# Shaping a minibinder against a DUF192 domain

The surface covered by this binder belongs to a DUF192 domain-containing protein from the Terrabacteria group. It is mostly loop, with a short stretch of helix, and presents aromatic, aliphatic and charged side chains. All structures and binding effects described here were predicted by computation; none was measured in a laboratory.

Target sequence: MARSIQVLNHTRNSQPVTRGQVADNLWTRFRGLMGKRSLPEGYGLYFPGESAIHSFFMRIPIDVAYLDRAGRVVHVTNAMPPWRVGPLVRGARNVLELPVGTLERTATRVGDFLEIRFL

Starting 90-residue minibinder: SVQEDIDKAVDIFIKLAGGSAYNKKVRLKFVLALAAALDSKLFKEVIRKALKKEPGLNKDAADLYVELQKAEDPEVAAVGKEMLEEVKAQ

Co-folded model of the target and the binder:
Amino acid sequence: MARSIQVLNHTRNSQPVTRGQVADNLWTRFRGLMGKRSLPEGYGLYFPGESAIHSFFMRIPIDVAYLDRAGRVVHVTNAMPPWRVGPLVRGARNVLELPVGTLERTATRVGDFLEIRFL
Amino acid sequence: SVQEDIDKAVDIFIKLAGGSAYNKKVRLKFVLALAAALDSKLFKEVIRKALKKEPGLNKDAADLYVELQKAEDPEVAAVGKEMLEEVKAQ
Repeated sequence: MARSIQVLNHTRNSQPVTRGQVADNLWTRFRGLMGKRSLPEGYGLYFPGESAIHSFFMRIPIDVAYLDRAGRVVHVTNAMPPWRVGPLVRGARNVLELPVGTLERTATRVGDFLEIRFL
Repeated sequence: SVQEDIDKAVDIFIKLAGGSAYNKKVRLKFVLALAAALDSKLFKEVIRKALKKEPGLNKDAADLYVELQKAEDPEVAAVGKEMLEEVKAQ
């Protein structure tokens, strides 16, 4: 059963995700955001236990935040294009995929502390 | 289109199979993701086109094919077996 989440940026006092989902099974982790042609503002897909991602079969660019075990941002990719393999990020334990522009809108940067809040 | 997806997948396969900076586990993970998104005939077509574009790639990909033949999906495993046998016949 997919859980709904919010993501809070405590460092910037902003909210990158107002209503998102967790990729918590093999199917949702595999498919991710494949085929999507748009994403609503405030959406996000959270991949617990993931440190490397791809954008195969994506139709739109996305923003990506890589988090360590404590919820700190250790890497960001703004507007990752379709058909890419993301970087190998040391210390990354979780990944957050977001509508393009979300990281800029929320001022989310490396070093920020993000809380994943379950609804 | 399907053809544009195949062309993109070819470039990705070359990057992954061609002695990339990725460790073998990450490489296999992404090749399997590509295989799962394509049917087995299209996946094999991607490999064939990649080899045509980069002729030396098959030798570099031999260890990848060893791992592909162990895939849970029997059609992907069959592709891995077929490609490994072709490497050995060269």

Each mutant was made from the best design so far, called the parent, and compared with it. Target residues are labelled as such; all others belong to the binder.

## p.Leu38Gly

Leu38, in the loop after helix 2, rested against target Phe57. The mutant's predicted affinity decreased, and no reliable binding pose emerged. Glycine probably left the ring less covered and loosened the loop.

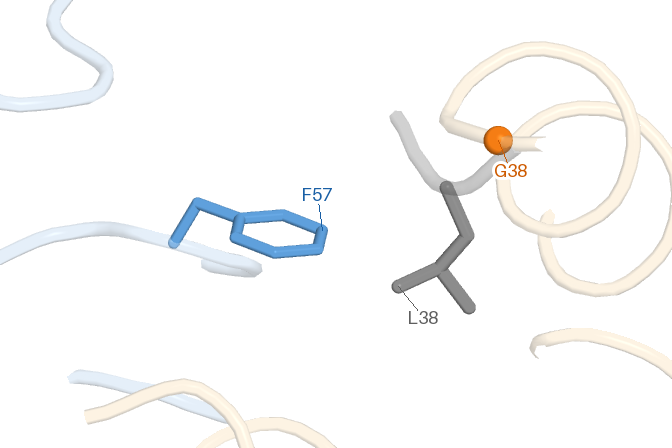
p.Leu38Gly overlaid on the parent's pose beside target Phe57, with the old side chain gray, the new residue orange and the target blue. Only one of the repeated predictions is pictured each time, with dashes for its possible hydrogen bonds; some don't hold up in repeat predictions, and the text doesn't count them.

## p.Val26Met + p.Phe30Leu + p.Asp39Arg

On helix 2, Val26 touched target Leu88, and Phe30 spanned target Ala52, Ile53, His54, Phe56 and Val85. Loop residue Asp39 had no steady partner. Set against the parent, the mutant's modelled binding was inferior. Its placement was uncertain, and no single substitution could be blamed.

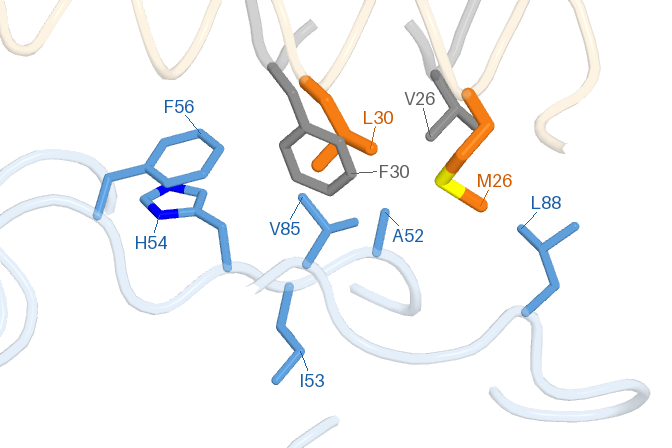
p.Phe30Leu and p.Val26Met near target His54, Phe56, Val85 and Leu88.

## p.Ala9Ile + p.Ile12Gln + p.Ala37Leu

On helix 1, Ala9 grazed target Trp83, and Ile12 lay against target Phe56 and Trp83. Ala37, on helix 2, met target Phe57. These substitutions were predicted to leave a poorer binder, with no dependable pose. A polar amide among aromatic rings, or crowding where the alanines had been, could explain it.

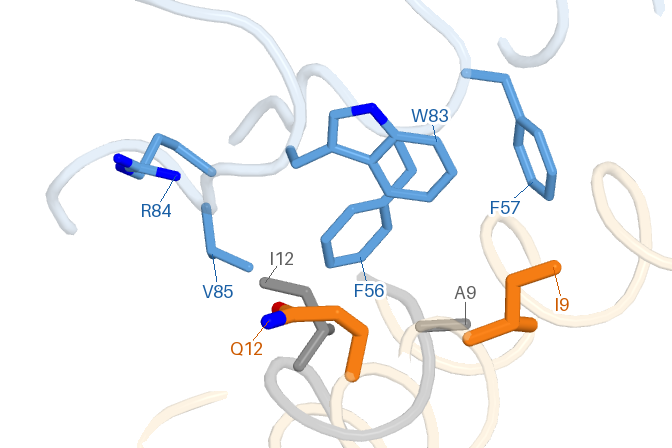
p.Ile12Gln and p.Ala9Ile near target Phe56, Phe57 and Trp83.

## p.Leu16Lys + p.Phe30Tyr + p.Leu38Lys

Leu16, on helix 1, brushed target Phe56 and Val85, part of the patch beneath Phe30, while Leu38 touched target Phe57. With these swapped, the design ended up a weaker binder in the model and lacked a convincing pose. Placing charges or a hydroxyl against nonpolar surface may have been costly.

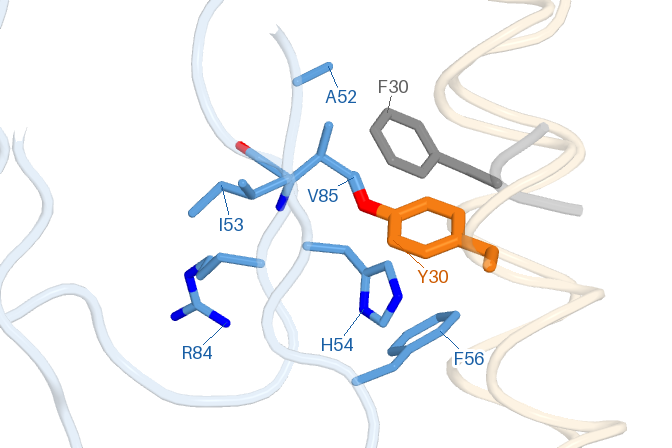
p.Phe30Tyr near target His54, Phe56 and Val85.

## p.Ile12Met + p.Val26Met + p.Leu34Met

Ile12 contacted target Phe56 and Trp83, Val26 target Leu88, and Leu34, on helix 2, target Phe56. The three methionines were predicted to enhance affinity greatly, and this mutant became the parent.

The binder shifted on the surface. Met12 kept target Phe56, Met26 reached target His54, Phe56 and Val85, and Met34 met target Phe57. Lys29 exchanged a hydrogen bond to the backbone of target Ala52 for packing against target Ala52 and His54, and Leu32 gained target Phe30. Methionine is unbranched and flexible, which may have allowed a closer fit around the rings, though the credit belongs to the set.

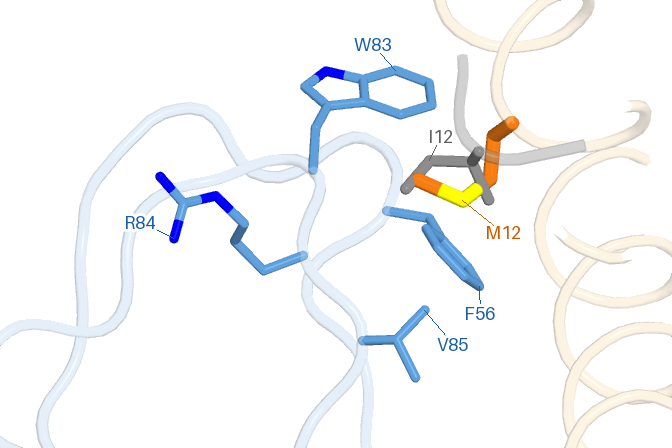
p.Ile12Met near target Phe56, Trp83 and Val85.

## p.Asn58Ala

Asn58, on helix 4, had no lasting contact with the target. The substitution was likely neutral for binding and was not kept. Alanine made no steady contact either, presumably explaining the indifference.

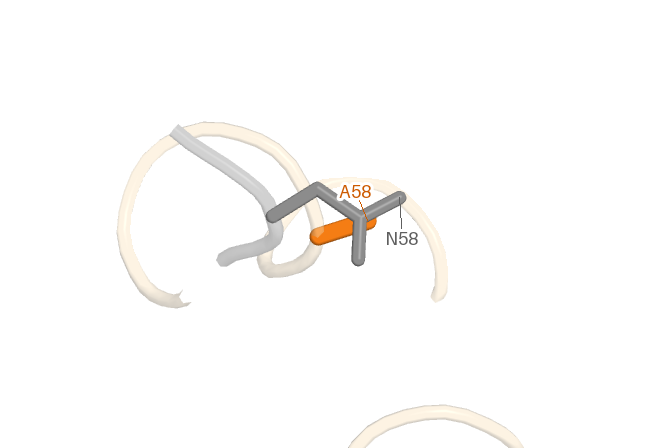
p.Asn58Ala, with no target residue close enough to draw.

## p.Asp5Ala + p.Tyr22Phe + p.Leu32Phe

Asp5, on helix 1, touched target Phe57 and formed a salt bridge with target Arg59. On helix 2, Tyr22 contacted target Ala52, Val85 and Leu88 and hydrogen-bonded to the backbone of target Gly86, while Leu32 met target Phe30. Predicted affinity decreased sharply, and the pose became uncertain. Removing both the carboxylate and the hydroxyl plausibly cost the binder its polar anchors, although added bulk at 32 may have contributed.

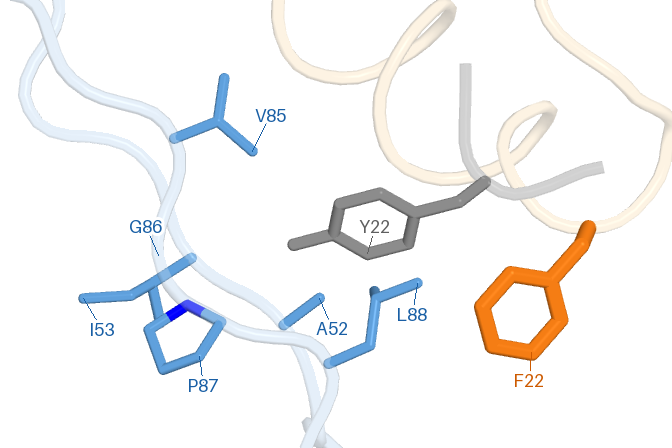
p.Tyr22Phe near target Val85, Gly86, Pro87 and Leu88.

## p.Ala21Glu + p.Leu42Asn + p.Phe43Ile + p.Asp60Glu

Ala21 on helix 2, Leu42 and Phe43 on helix 3, and Asp60 on helix 4 all lacked steady target contacts. The mutant's computed binding was superior to the parent's, and all four substitutions were carried forward.

The new residues also stayed off the interface. Elsewhere, Tyr22 gained a hydrogen bond to the backbone of target Pro87, Met26 traded target His54 and Phe56 for target Ala52, and Asp73 lost target Leu26. These contacts do not clearly explain the gain.

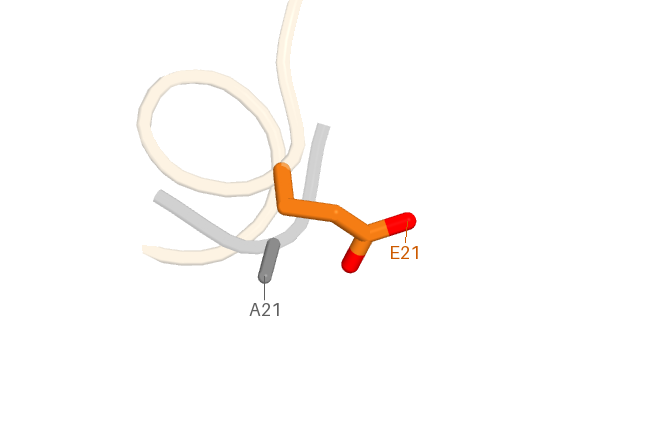
p.Ala21Glu, with no target residue near enough to show.

## p.Lys29Phe + p.Phe30Met + p.Met34Val

Lys29, on helix 2, formed a salt bridge with target Glu50 and lay along target Ala52 and His54. Phe30 touched target Phe56, and Met34 target Phe57. The combination was predicted to leave a far poorer binder, without a trustworthy pose. Losing the charge pair is one likely cause, and reduced cover of the rings another.

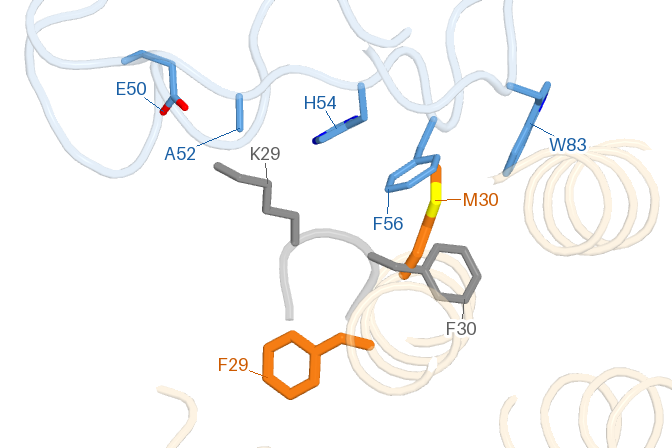
p.Lys29Phe and p.Phe30Met overlaid on the parent's pose near target Glu50, His54 and Phe56.

## p.Met12Ile + p.Met26Val + p.Met34Leu

Met12 now contacted target Phe56 and Val85, Met26 target Ala52, Ile53 and Val85, and Met34 target Phe57. With the starting residues swapped back in, the design ended up a weaker predicted binder. Ile12 met target Phe56 and Trp83, and Leu34 kept target Phe57. Val26 touched target Phe56 and Val85 but missed target Ala52 and Ile53, suggesting that reach was part of the methionines' advantage.

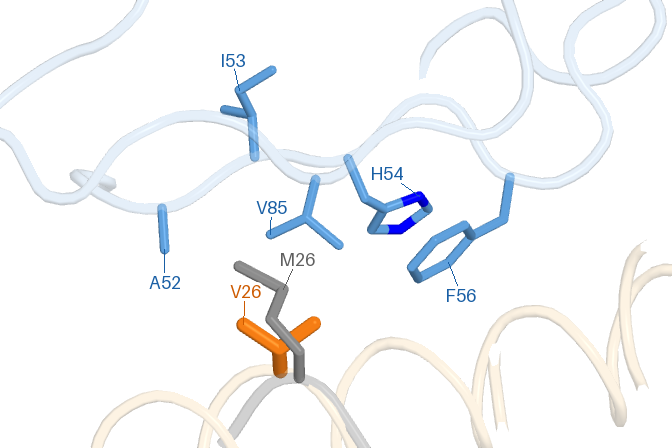
p.Met26Val near target Ala52, Ile53, Phe56 and Val85.

## p.Asp5Gly

Asp5 paired with target Arg59 and leaned on target Phe57. Glycine here was predicted to reduce affinity greatly. It only grazed target Phe57 and Trp83. The missing salt bridge probably mattered, although glycine can also destabilize a helix.

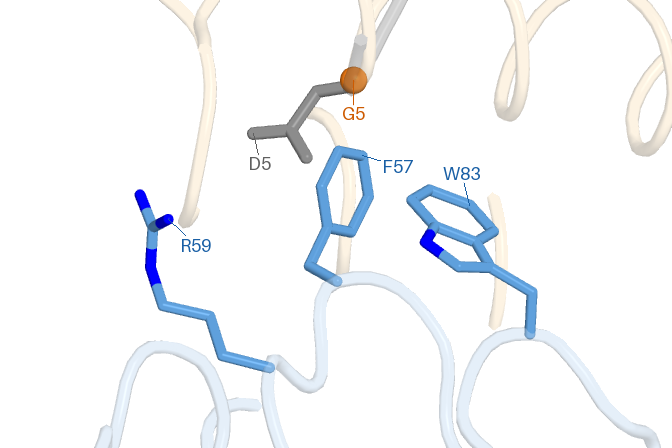
p.Asp5Gly near target Phe57, Arg59 and Trp83.

## p.Phe30Leu

Phe30 sat against target Phe56. The substitution was likely beneficial for binding, and the mutant became the parent. Leu30 kept that contact, while Tyr22 lost its bond to target Pro87. Leucine may have fitted beside the ring more easily than a second ring did. Both Leu30 and Met26 had appeared in an earlier losing mutant, whose result may therefore have reflected p.Asp39Arg or the different background.

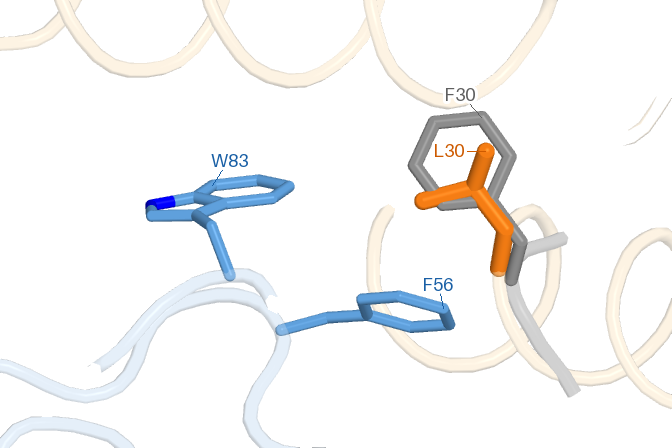
p.Phe30Leu near target Phe56 and Trp83.

## p.Met26Ile + p.Met34Trp + p.Leu38Tyr

Met26 touched target Ala52, Ile53 and Val85, while Met34 and Leu38 shared target Phe57. The mutant's computed affinity decreased steeply. Both new aromatics still met target Phe57, and Ile26 exchanged target Ile53 for target Phe56. Ala33 lost target Phe56, and Met12 lost target Trp83. Bulkier or branched side chains may have disturbed the neighboring fit.

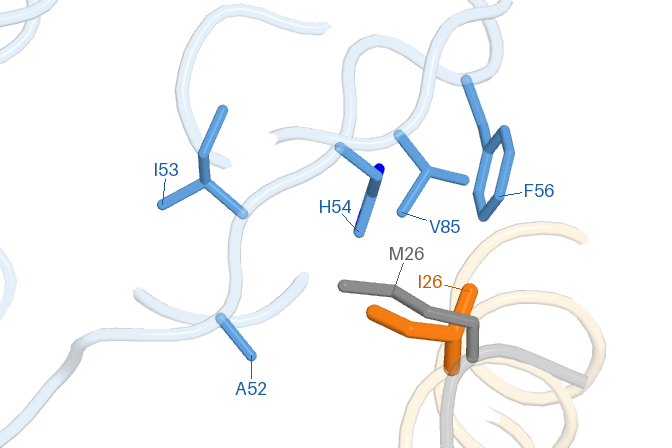
p.Met26Ile near target Ala52, Ile53, Phe56 and Val85.

## p.Leu30Gln

Leu30 lay against target Phe56. Beside the parent, the mutant's predicted binding was far inferior, and no reliable pose was found. Glutamine is close to leucine in size, so the likely problem was burying its polar amide.

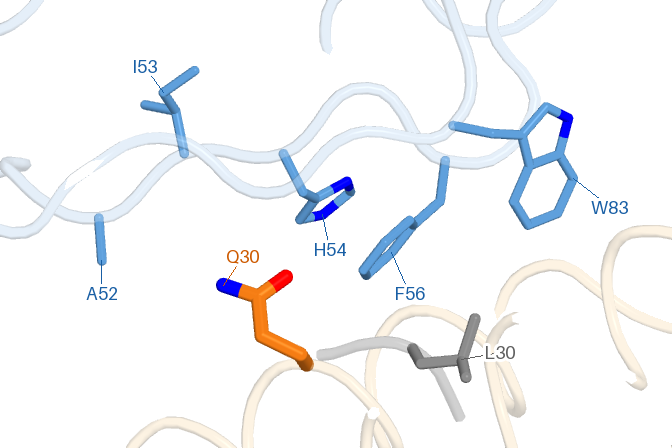
p.Leu30Gln overlaid on the parent's pose near target His54, Phe56 and Trp83.

## p.Leu30Val

The same leucine beside target Phe56 was shortened to valine. This was predicted to leave a much poorer binder. Val30 still touched the ring, but Ala33 lost target Met34 and Phe56, despite new contacts elsewhere. A shorter, β-branched residue may have changed how helix 2 sat.

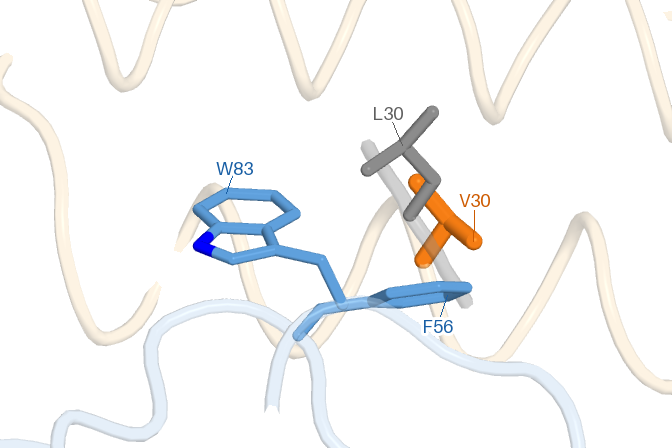
p.Leu30Val near target Phe56 and Trp83.

## p.Leu30Tyr

Tyrosine replaced Leu30 at its contact with target Phe56. The design ended up a far weaker binder in the model. Tyr30 kept the contact and Ala36 gained target Phe30, but Met12 lost target Trp83. Since phenylalanine had trailed leucine by less, the hydroxyl probably added a penalty beyond the ring's bulk.

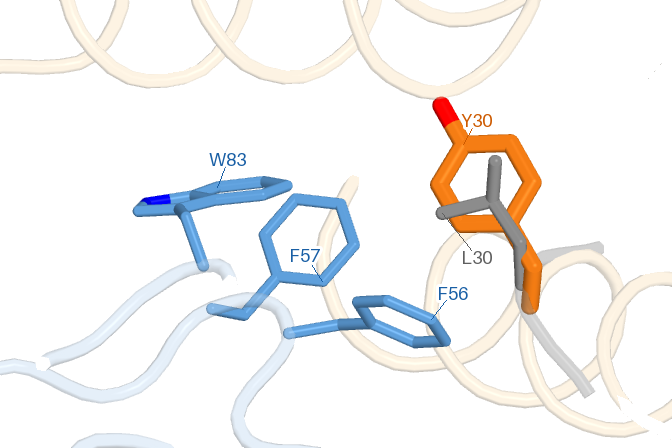
p.Leu30Tyr near target Phe56, Phe57 and Trp83.

## p.Met26Ala + p.Met34Asp + p.Leu38Phe

Met26 covered target Ala52, Ile53 and Val85, and Met34 and Leu38 adjoined target Phe57. Together the substitutions were predicted to reduce affinity severely, leaving the pose unresolved. Lost nonpolar surface at 26 and a charge beside the ring are both plausible causes.

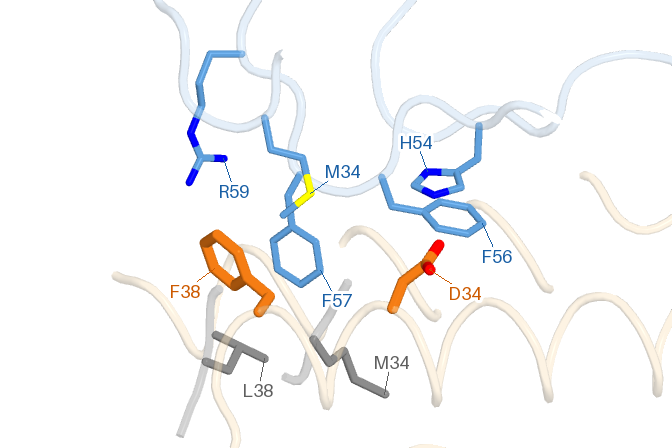
p.Met34Asp and p.Leu38Phe overlaid on the parent's pose near target Phe56, Phe57 and Arg59.

## p.Lys8Ile + p.Met26Arg + p.Ala37Gln

Lys8, on helix 1, lay against target Trp83, Met26 against target Ala52, Ile53 and Val85, and Ala37 against target Phe57. The set was likely very detrimental to binding and gave no dependable pose. Arginine and glutamine may have been too large or polar for these nonpolar sites.

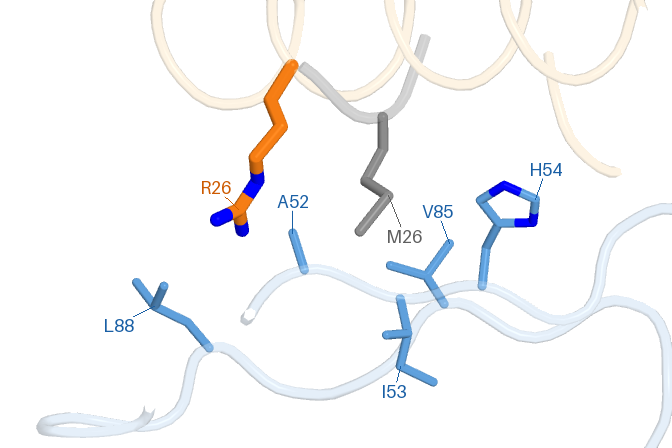
p.Met26Arg overlaid on the parent's pose near target Ala52, Ile53 and Val85.

## The final design and what this target wants

The best design was the mutant that added p.Phe30Leu alone, and it was predicted to bind far better than the start. In all, it carried p.Ile12Met + p.Ala21Glu + p.Val26Met + p.Phe30Leu + p.Leu34Met + p.Leu42Asn + p.Phe43Ile + p.Asp60Glu.

Final sequence: SVQEDIDKAVDMFIKLAGGSEYNKKMRLKLVLAMAAALDSKNIKEVIRKALKKEPGLNKEAADLYVELQKAEDPEVAAVGKEMLEEVKAQ

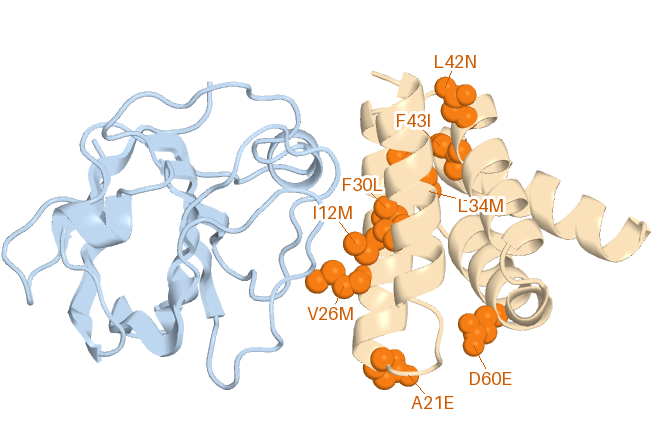
The final complex, with the target pale blue, the binder pale orange and side chains that differ from the start as orange spheres.

The predictions favored nonpolar, nonaromatic side chains around the target's rings: Met12 and Leu30 at target Phe56, Ala9 and Met12 at target Trp83, and Ala33, Met34, Ala37 and Leu38 at target Phe57. Methionines at 12, 26 and 34 were preferred as a group, with Met26 reaching target Ala52, Ile53 and Val85. At 30, leucine was favored over phenylalanine, and strongly over valine, glutamine and tyrosine.

The models also favored keeping the surrounding polar contacts, most directly Asp5 with target Arg59. Support for Lys29 with target Glu50, and for Tyr22 with the backbone of target Gly86, came only from combined substitutions. The predictions argued against glycine at 5 or 38 and, less directly, against new charges on the nonpolar face or larger side chains around target Phe57.